A phenylalanine on a helix, with a methionine one turn away, gave a hydrophobic patch to an otherwise largely polar and acidic site on the SnoaL-like domain protein from Roseovarius. A nanobody was modelled against this site.

Target sequence: MPSQVEKIQNIINAHINAWCRKSAEGVANTYTKDACFIINHGEPMNGHQDIADMVNGFCDEFPDVVLRLDHSFIAGLHAVYVWTFLGTQVGTGKYVEFQGWEEWELDENLKVTSSLGWYDAEDYERQLQA

Starting nanobody: QVQLVESGGGLVQAGGSLRLSCAASRRTGKIYAMAWFRQAPGKEREFVAKIIWFNGVTTYGDSVKGRFTISRDKGKNTVYLQMDSLKPEDTAVYYCAARNTGGVYDTPEDYDYWGQGTQVTVSS

The predicted pose of the binder on its target:
């Protein structure tokens, strides 16, 4: 039977694959229905609809999205994964390549209940202006 | 076309608080971010705060960091500005704005839709 670490790594991989398939539902299903996801210490996204809206926003803007898993670190029911996002913006043809990470707290069913994300928003917006 | 309507302005003593609201209509266009700007008499419009609509990421002007908080209610298409520890220098007309596209710079020219403004006056 896979260890808890192996199970969580598989969940991270499936989460990344859901992004690459542009499956907002697949991404949202990583989280509990009342999960709280905060990016860059901003305003929370609460629950599946908010998370799906965020995924759809990025995927609509970048229909060729690739999310690459760079690193993952797992300790008990806490995980961090570092990713690179690649895509070409609709309309402008501007290419973006930027890194970020997401820190997870998982429950005993291995669903994410709390998530903190970060990406360099200034760099991202600069690439869209270039 | 997006219509923006601000409310919540008024007169307040220094050290006090106000909360501004800006309701957005469901018209056309894709909104990337909503923001607050302010304009004191004889000055150019100054960026105050921005929230990226789909992911909640916020950005603040240096003069308001730690005192002002931008927030949103997606269900009401409304953005808020909580202004705490107000100073006489915060006296201005506050404008709600929205932009269709992202970018590093937040000048008035980067924003596509504007409200009519609401006056905030901070007395000493």
């Amino acid at each position: 039977m896979p260890s808890q670490v192996e199970k969580i790594q598989n969940i991270i991989n499936a989460h990344i694959n859901a992004w690459c398939r542009k499956s907002a539902e697949g991404v949202a299903n990583t989280y509990t229905k009342d999960a709280c996801f905060i990016i860059n210490h901003g305003e929370p996204m609460n629950g599946h609809q908010d998370i799906a809206d965020m995924v759809n926003g990025f995927c609509d803007e970048f229909p060729d999205v690739v999310l690459r898993l760079d690193h993952s670190f797992i300790a008990g029911l806490h995980a961090v994964y570092v990713w690179t996002f690649l895509g070409t913006q609709v309309g402008t043809g501007k290419y973006v390549e930027f890194q970020g990470w997401e820190e997870w707290e998982l429950d005993e069913n291995l669903k994410v209940t709390s998530s903190l994300g970060w990406y360099d928003a200034e760099d991202y917006e600069r690439q869209l202006q270039a | 076309q997006v219509q923006l309507v601000e409310s919540g302005g008024g007169l307040v003593q220094a050290g006090g608080s106000l909360r501004l609201s800006c309701a957005a209509s469901r018209r056309t266009g894709k909104i990337y971010a909503m923001a607050w700007f302010r304009q004191a008499p004889g000055k150019e419009r100054e960026f105050v705060a921005k929230i990226i609509w789909f992911n909640g990421v916020t950005t603040y002007g240096d003069s308001v960091k730690g005192r002002f908080t931008i927030s949103r209610d997606k269900g009401k298409n409304t953005v808020y500005l909580q202004m705490d520890s107000l100073k006489p220098e915060d006296t201005a007309v506050y404008y709600c704005a929205a932009r269709n596209t992202g970018g590093v710079y937040d000048t008035p020219e980067d924003y596509d839709y504007w409200g009519q403004g609401t006056q905030v006056t901070v007395s000493s």

All structures and outcomes came from computation, and none was measured in an assay. Residues were numbered sequentially along each chain, not by an antibody scheme. Each mutant was compared with the reference, meaning the best design so far, initially the starting nanobody.

The first replacement, N55F in CDR2, removed an asparagine that hydrogen-bonded to target Tyr119. Predicted binding was reduced. The mutant could not be placed reliably on the target, so crowding by the ring was only a possible explanation.

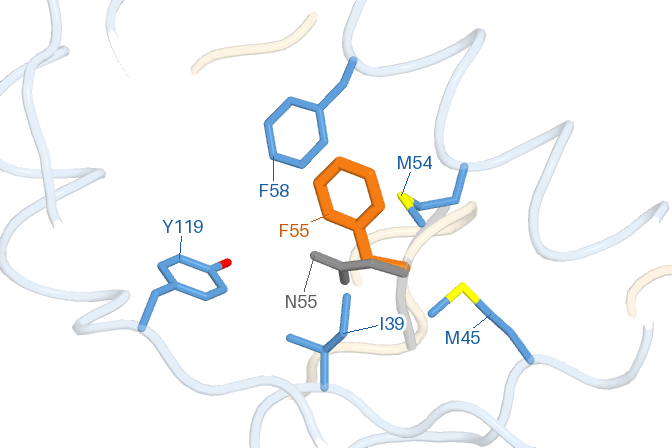
N55F, with the old side chain gray, the new one orange, and target residues including Phe58 and Tyr119 blue. Here and below, any dashes link polar atoms that lie close in one sampled model; a bond that most other predictions lack is treated as absent in the text.

Ile52 of CDR2, which only grazed target Tyr119 and Glu125, lost its side chain in I52G. Predicted affinity was far lower, and no dependable complex emerged. Such slight contacts did not explain the loss; the isoleucine may instead have supported the loop's shape.

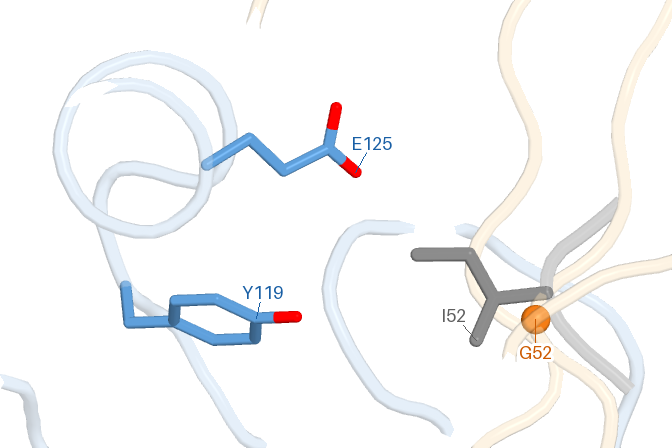
I52G beside target Tyr119 and Glu125.

K50R exchanged a CDR2 lysine that formed a salt bridge with target Glu125. The replacement was predicted to be neutral and was not kept. Arginine made the same bridge, suggesting that either positive side chain could serve.

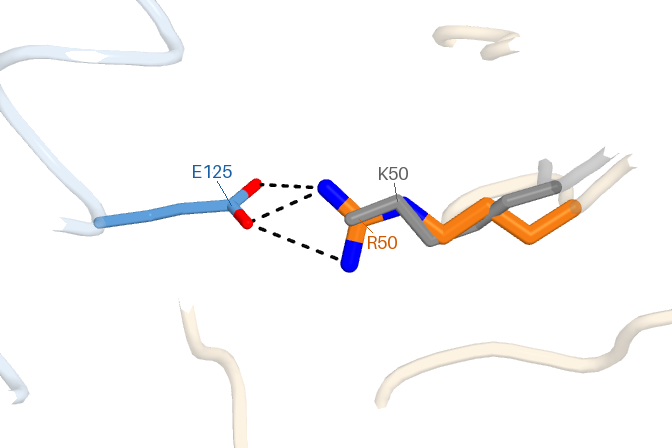
K50R beside target Glu125.

In V57T, a hydroxyl replaced a methyl group of the CDR2 valine lying against target Ile39, Asn40 and Tyr119. This was predicted to be highly damaging. The binding mode became uncertain, perhaps because a short side chain held its polar group where nonpolar packing was needed.

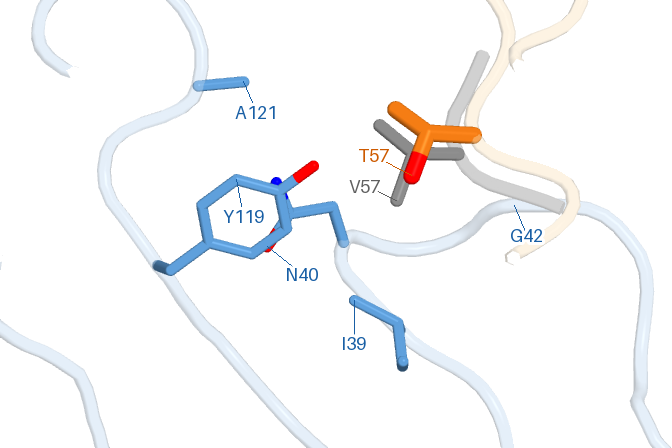
V57T among target residues including Ile39, Asn40 and Tyr119.

A double mutant combined I52D, at the fringe of target Tyr119 and Glu125, with F54S, which removed a CDR2 ring resting on target Met54 and Phe58. Predicted binding was greatly reduced, with no trustworthy placement. Lost hydrophobic packing and charge repulsion were both plausible, but the replacements could not be judged separately.

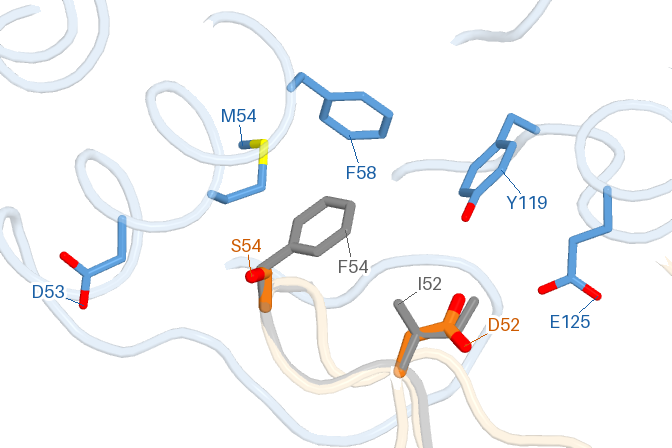
I52D and F54S laid onto the earlier design's pose, near target Met54, Phe58, Tyr119 and Glu125.

G56S added a side chain to the CDR2 glycine whose backbone hydrogen-bonded to that of target Glu43. Predicted affinity was lower. Serine kept the bond and leaned on Glu43, but although binder Thr58 and Arg72 gained contacts, binder Ile51, Phe54 and Lys74 parted from target Glu43, Met54 and Asp53, respectively. The added bulk probably reseated the loop.

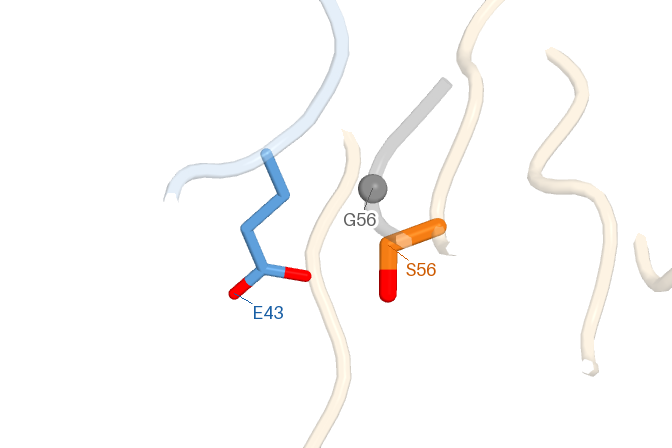
G56S beside target Glu43.

In CDR1, Y32L replaced a tyrosine that lay against target Tyr124 and Glu125 and hydrogen-bonded to the latter. Predicted binding was improved, and this mutant became the reference. Leucine had no persistent target contact, while binder Asn55 now met target Phe58 and binder Asp106 approached the like-charged target Glu125. The benefit seemed indirect, and these mixed changes did not clearly explain it.

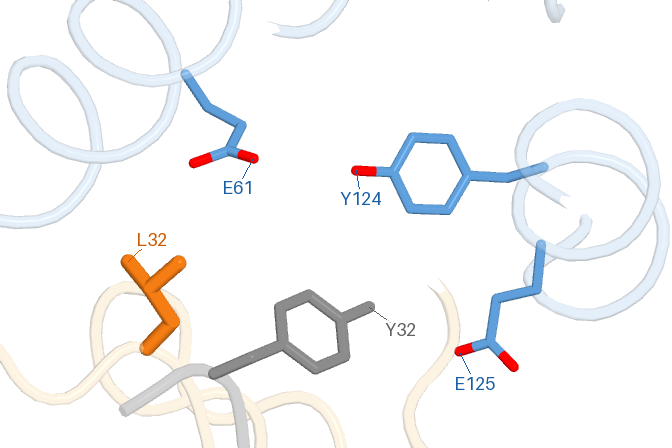
Y32L with target Glu61, Tyr124 and Glu125.

T58L altered a CDR2 threonine that only brushed target His41 and Gly42. The replacement was predicted to be beneficial and was carried forward. Leucine settled against target Gly42, while framework Ser71 left target Glu43. A longer nonpolar side chain may have better covered the backbone that glycine leaves exposed.

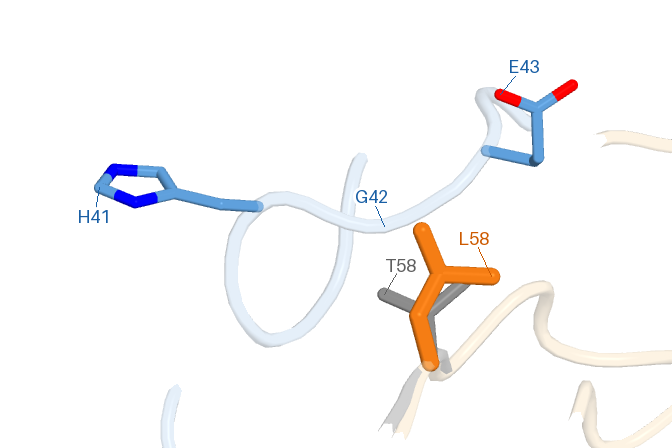
T58L beside target His41, Gly42 and Glu43.

The next mutant paired L32Y, restoring tyrosine where leucine had no lasting contact, with N55S, shortening a residue that touched target Phe58. Predicted affinity was higher, and both replacements entered the reference. Binder Tyr32 now lay against target Glu61 rather than its original partners, and Ser55 still met target Phe58. A small residue may have fitted well there, but neither replacement could be credited alone.

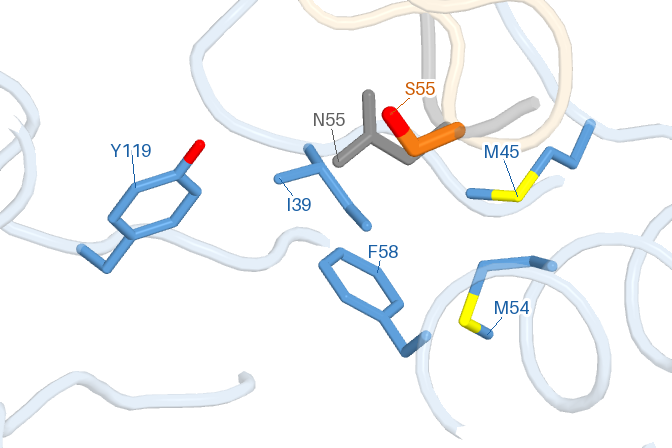
N55S near target Met54, Phe58 and Tyr119.

V57E put a charge in place of the valine, which now rested on target Ile39. It was predicted to be tolerated, without a gain, so valine stayed. Glutamate lay against target Ile39 and Tyr119 and hydrogen-bonded to the tyrosine. Unlike threonine, tried in an earlier reference, it could perhaps pack through its methylene groups while holding its polar end farther out.

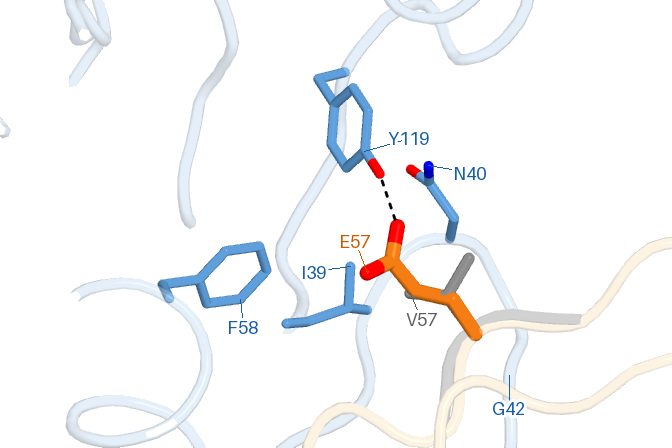
V57E among target residues including Ile39 and Tyr119.

Binder Phe54, by now spanning target Met54, Gly57 and Phe58, became a polar amide in F54Q. The change was predicted to be strongly deleterious. Glutamine reached target Gly57 and Phe58 but not Met54, and binder Lys30 lost its salt bridge to target Asp60. A new backbone hydrogen bond between binder Val104 and target Gln129 apparently could not offset the missing ring.

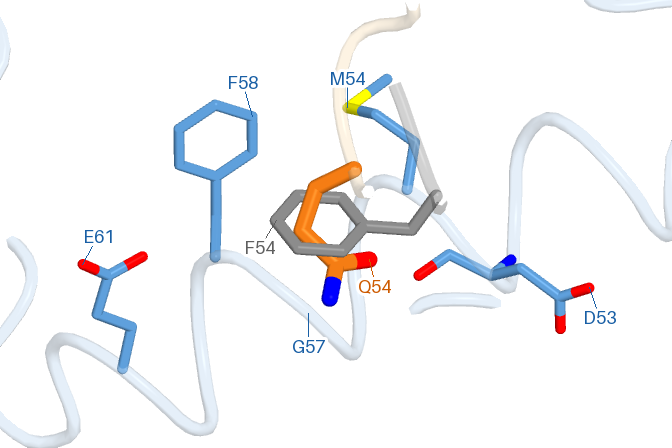
F54Q facing target Met54, Gly57 and Phe58.

In CDR3, V104Q replaced a valine nestled against target Leu128 and Gln129. Lower predicted affinity followed. The glutamine made a backbone hydrogen bond with target Glu125 and touched Arg126 and Gln129, but no longer Leu128, suggesting that the hydrophobic contact was worth more.

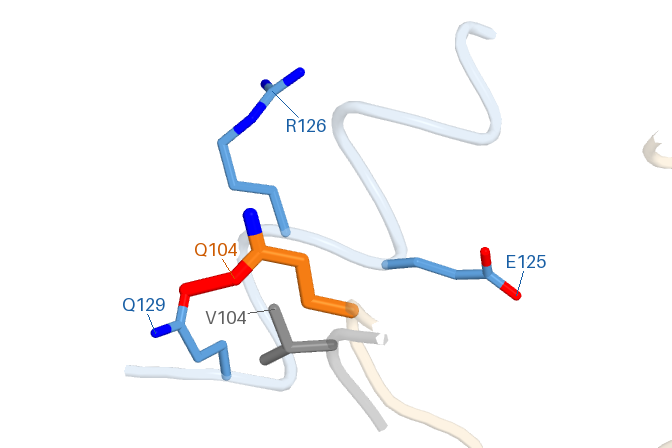
V104Q, with the old binder laid onto the new pose, beside target Glu125, Arg126 and Gln129.

F54T substituted a short, branched residue for the ring covering target Met54, Gly57 and Phe58. Predicted binding was sharply reduced. Threonine lost target Met54 and the nanobody shifted, its Tyr32 reaching target Glu125 and Leu128 as its Lys30, Arg72 and Val104 gave up contacts. Threonine was probably too small to anchor the loop.

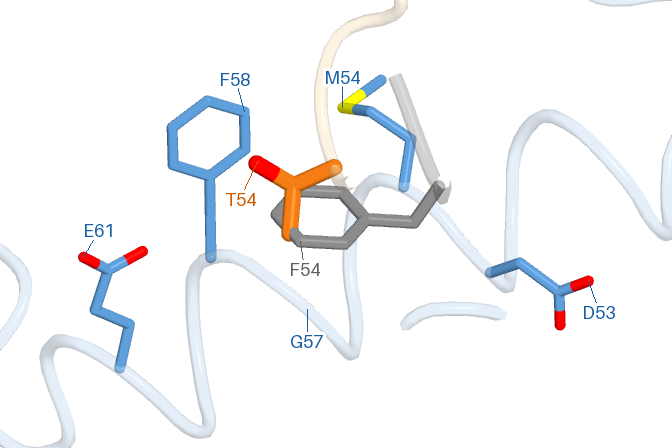
F54T beside target Met54, Gly57 and Phe58.

F54L offered the same three target residues an aliphatic side chain in place of the ring. This was predicted to be harmful, though less so than glutamine or threonine. Leucine touched only target Asp53, while binder Ser55 and Val104 lost target Phe58 and Gln129, respectively. Hydrophobicity alone appeared insufficient.

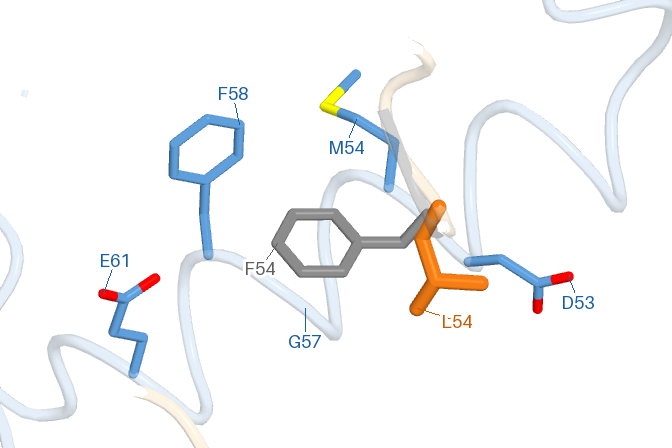
F54L with target Asp53, Met54 and Phe58.

With F54Y, the ring lying on target Met54, Gly57 and Phe58 acquired a hydroxyl. Predicted binding was essentially unchanged, and phenylalanine was retained. Tyrosine preserved those contacts and hydrogen-bonded to target Glu61. The flat aromatic face, well suited to lying over a helical glycine, seemed to matter more than the added bond.

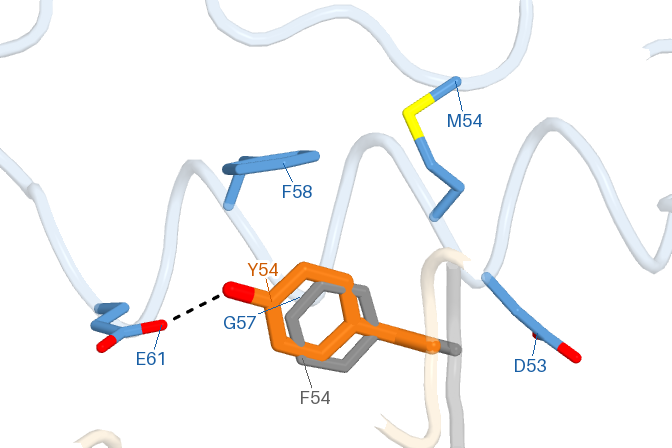
F54Y with target Met54, Gly57, Phe58 and Glu61.

K30R and G102F together changed a CDR1 lysine bridged to target Asp60 and a CDR3 glycine in marginal contact with target Glu61 and Gln89. The pair was predicted to be neutral and was not adopted. Arginine scarcely reached Asp60, whereas the new ring met target Asp60, Glu61, Gln89 and Val90. A loss and a gain may have cancelled, although neither replacement was tested alone.

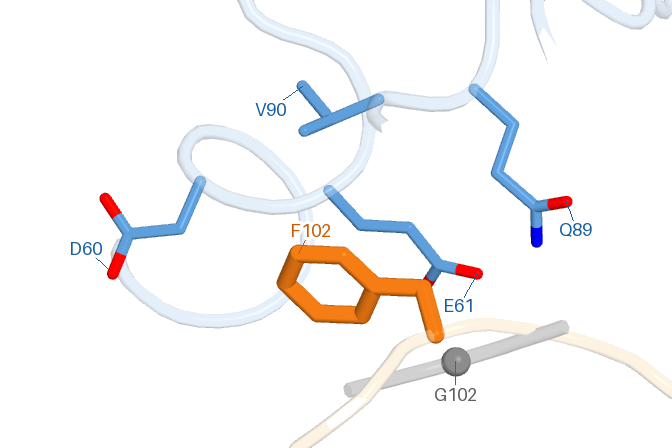
G102F beside target Asp60, Glu61, Gln89 and Val90.

G56M placed a long side chain on the glycine paired with the backbone of target Glu43. Predicted affinity was much lower. Methionine kept the hydrogen bond and touched target Glu43 and Met45, but binder Ile51 and Arg72 no longer packed against Glu43, and Arg72 lost its bond to the backbone of target Pro44. As with serine, a side chain here probably displaced neighbouring contacts.

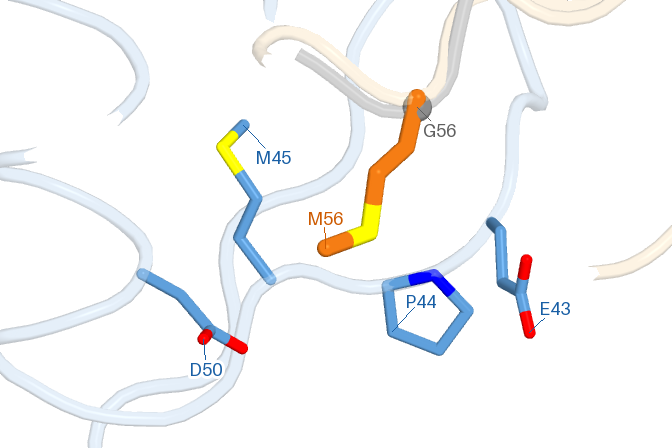
G56M near target Glu43, Pro44 and Met45.

The best design overall was the reference established by L32Y and N55S. With its Tyr32 restored, it differed from the start only by N55S and T58L, yet its predicted affinity was far higher and its interface was modelled with confidence.

Final nanobody: QVQLVESGGGLVQAGGSLRLSCAASRRTGKIYAMAWFRQAPGKEREFVAKIIWFSGVLTYGDSVKGRFTISRDKGKNTVYLQMDSLKPEDTAVYYCAARNTGGVYDTPEDYDYWGQGTQVTVSS

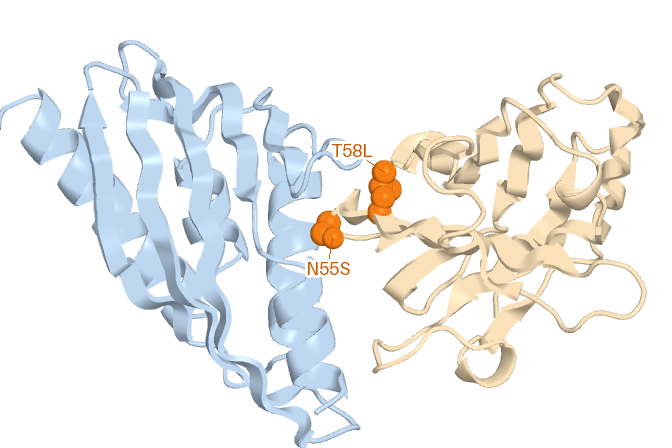
The final complex, with the target pale blue, the binder pale orange and the side chains that differ from the start as orange spheres.

The predictions favored an interface carried by CDR2. Its clearest requirement was an aromatic residue, phenylalanine or tyrosine, at binder position 54, over target Met54, Gly57 and Phe58. Around it, the preferred binder had isoleucine at 52, serine at 55 (tested only together with L32Y), glycine at 56 against target Glu43, valine or glutamate at 57 against target Ile39, and leucine at 58 over target Gly42. At the edges, binder Val104 covered target Leu128, and binder Lys30 and Lys74 complemented the target's acidic helix. The changes predicted to be worth avoiding in the binder were loss of the ring at 54, a side chain at 56, glycine at 52, phenylalanine at 55, threonine at 57 and glutamine at 104.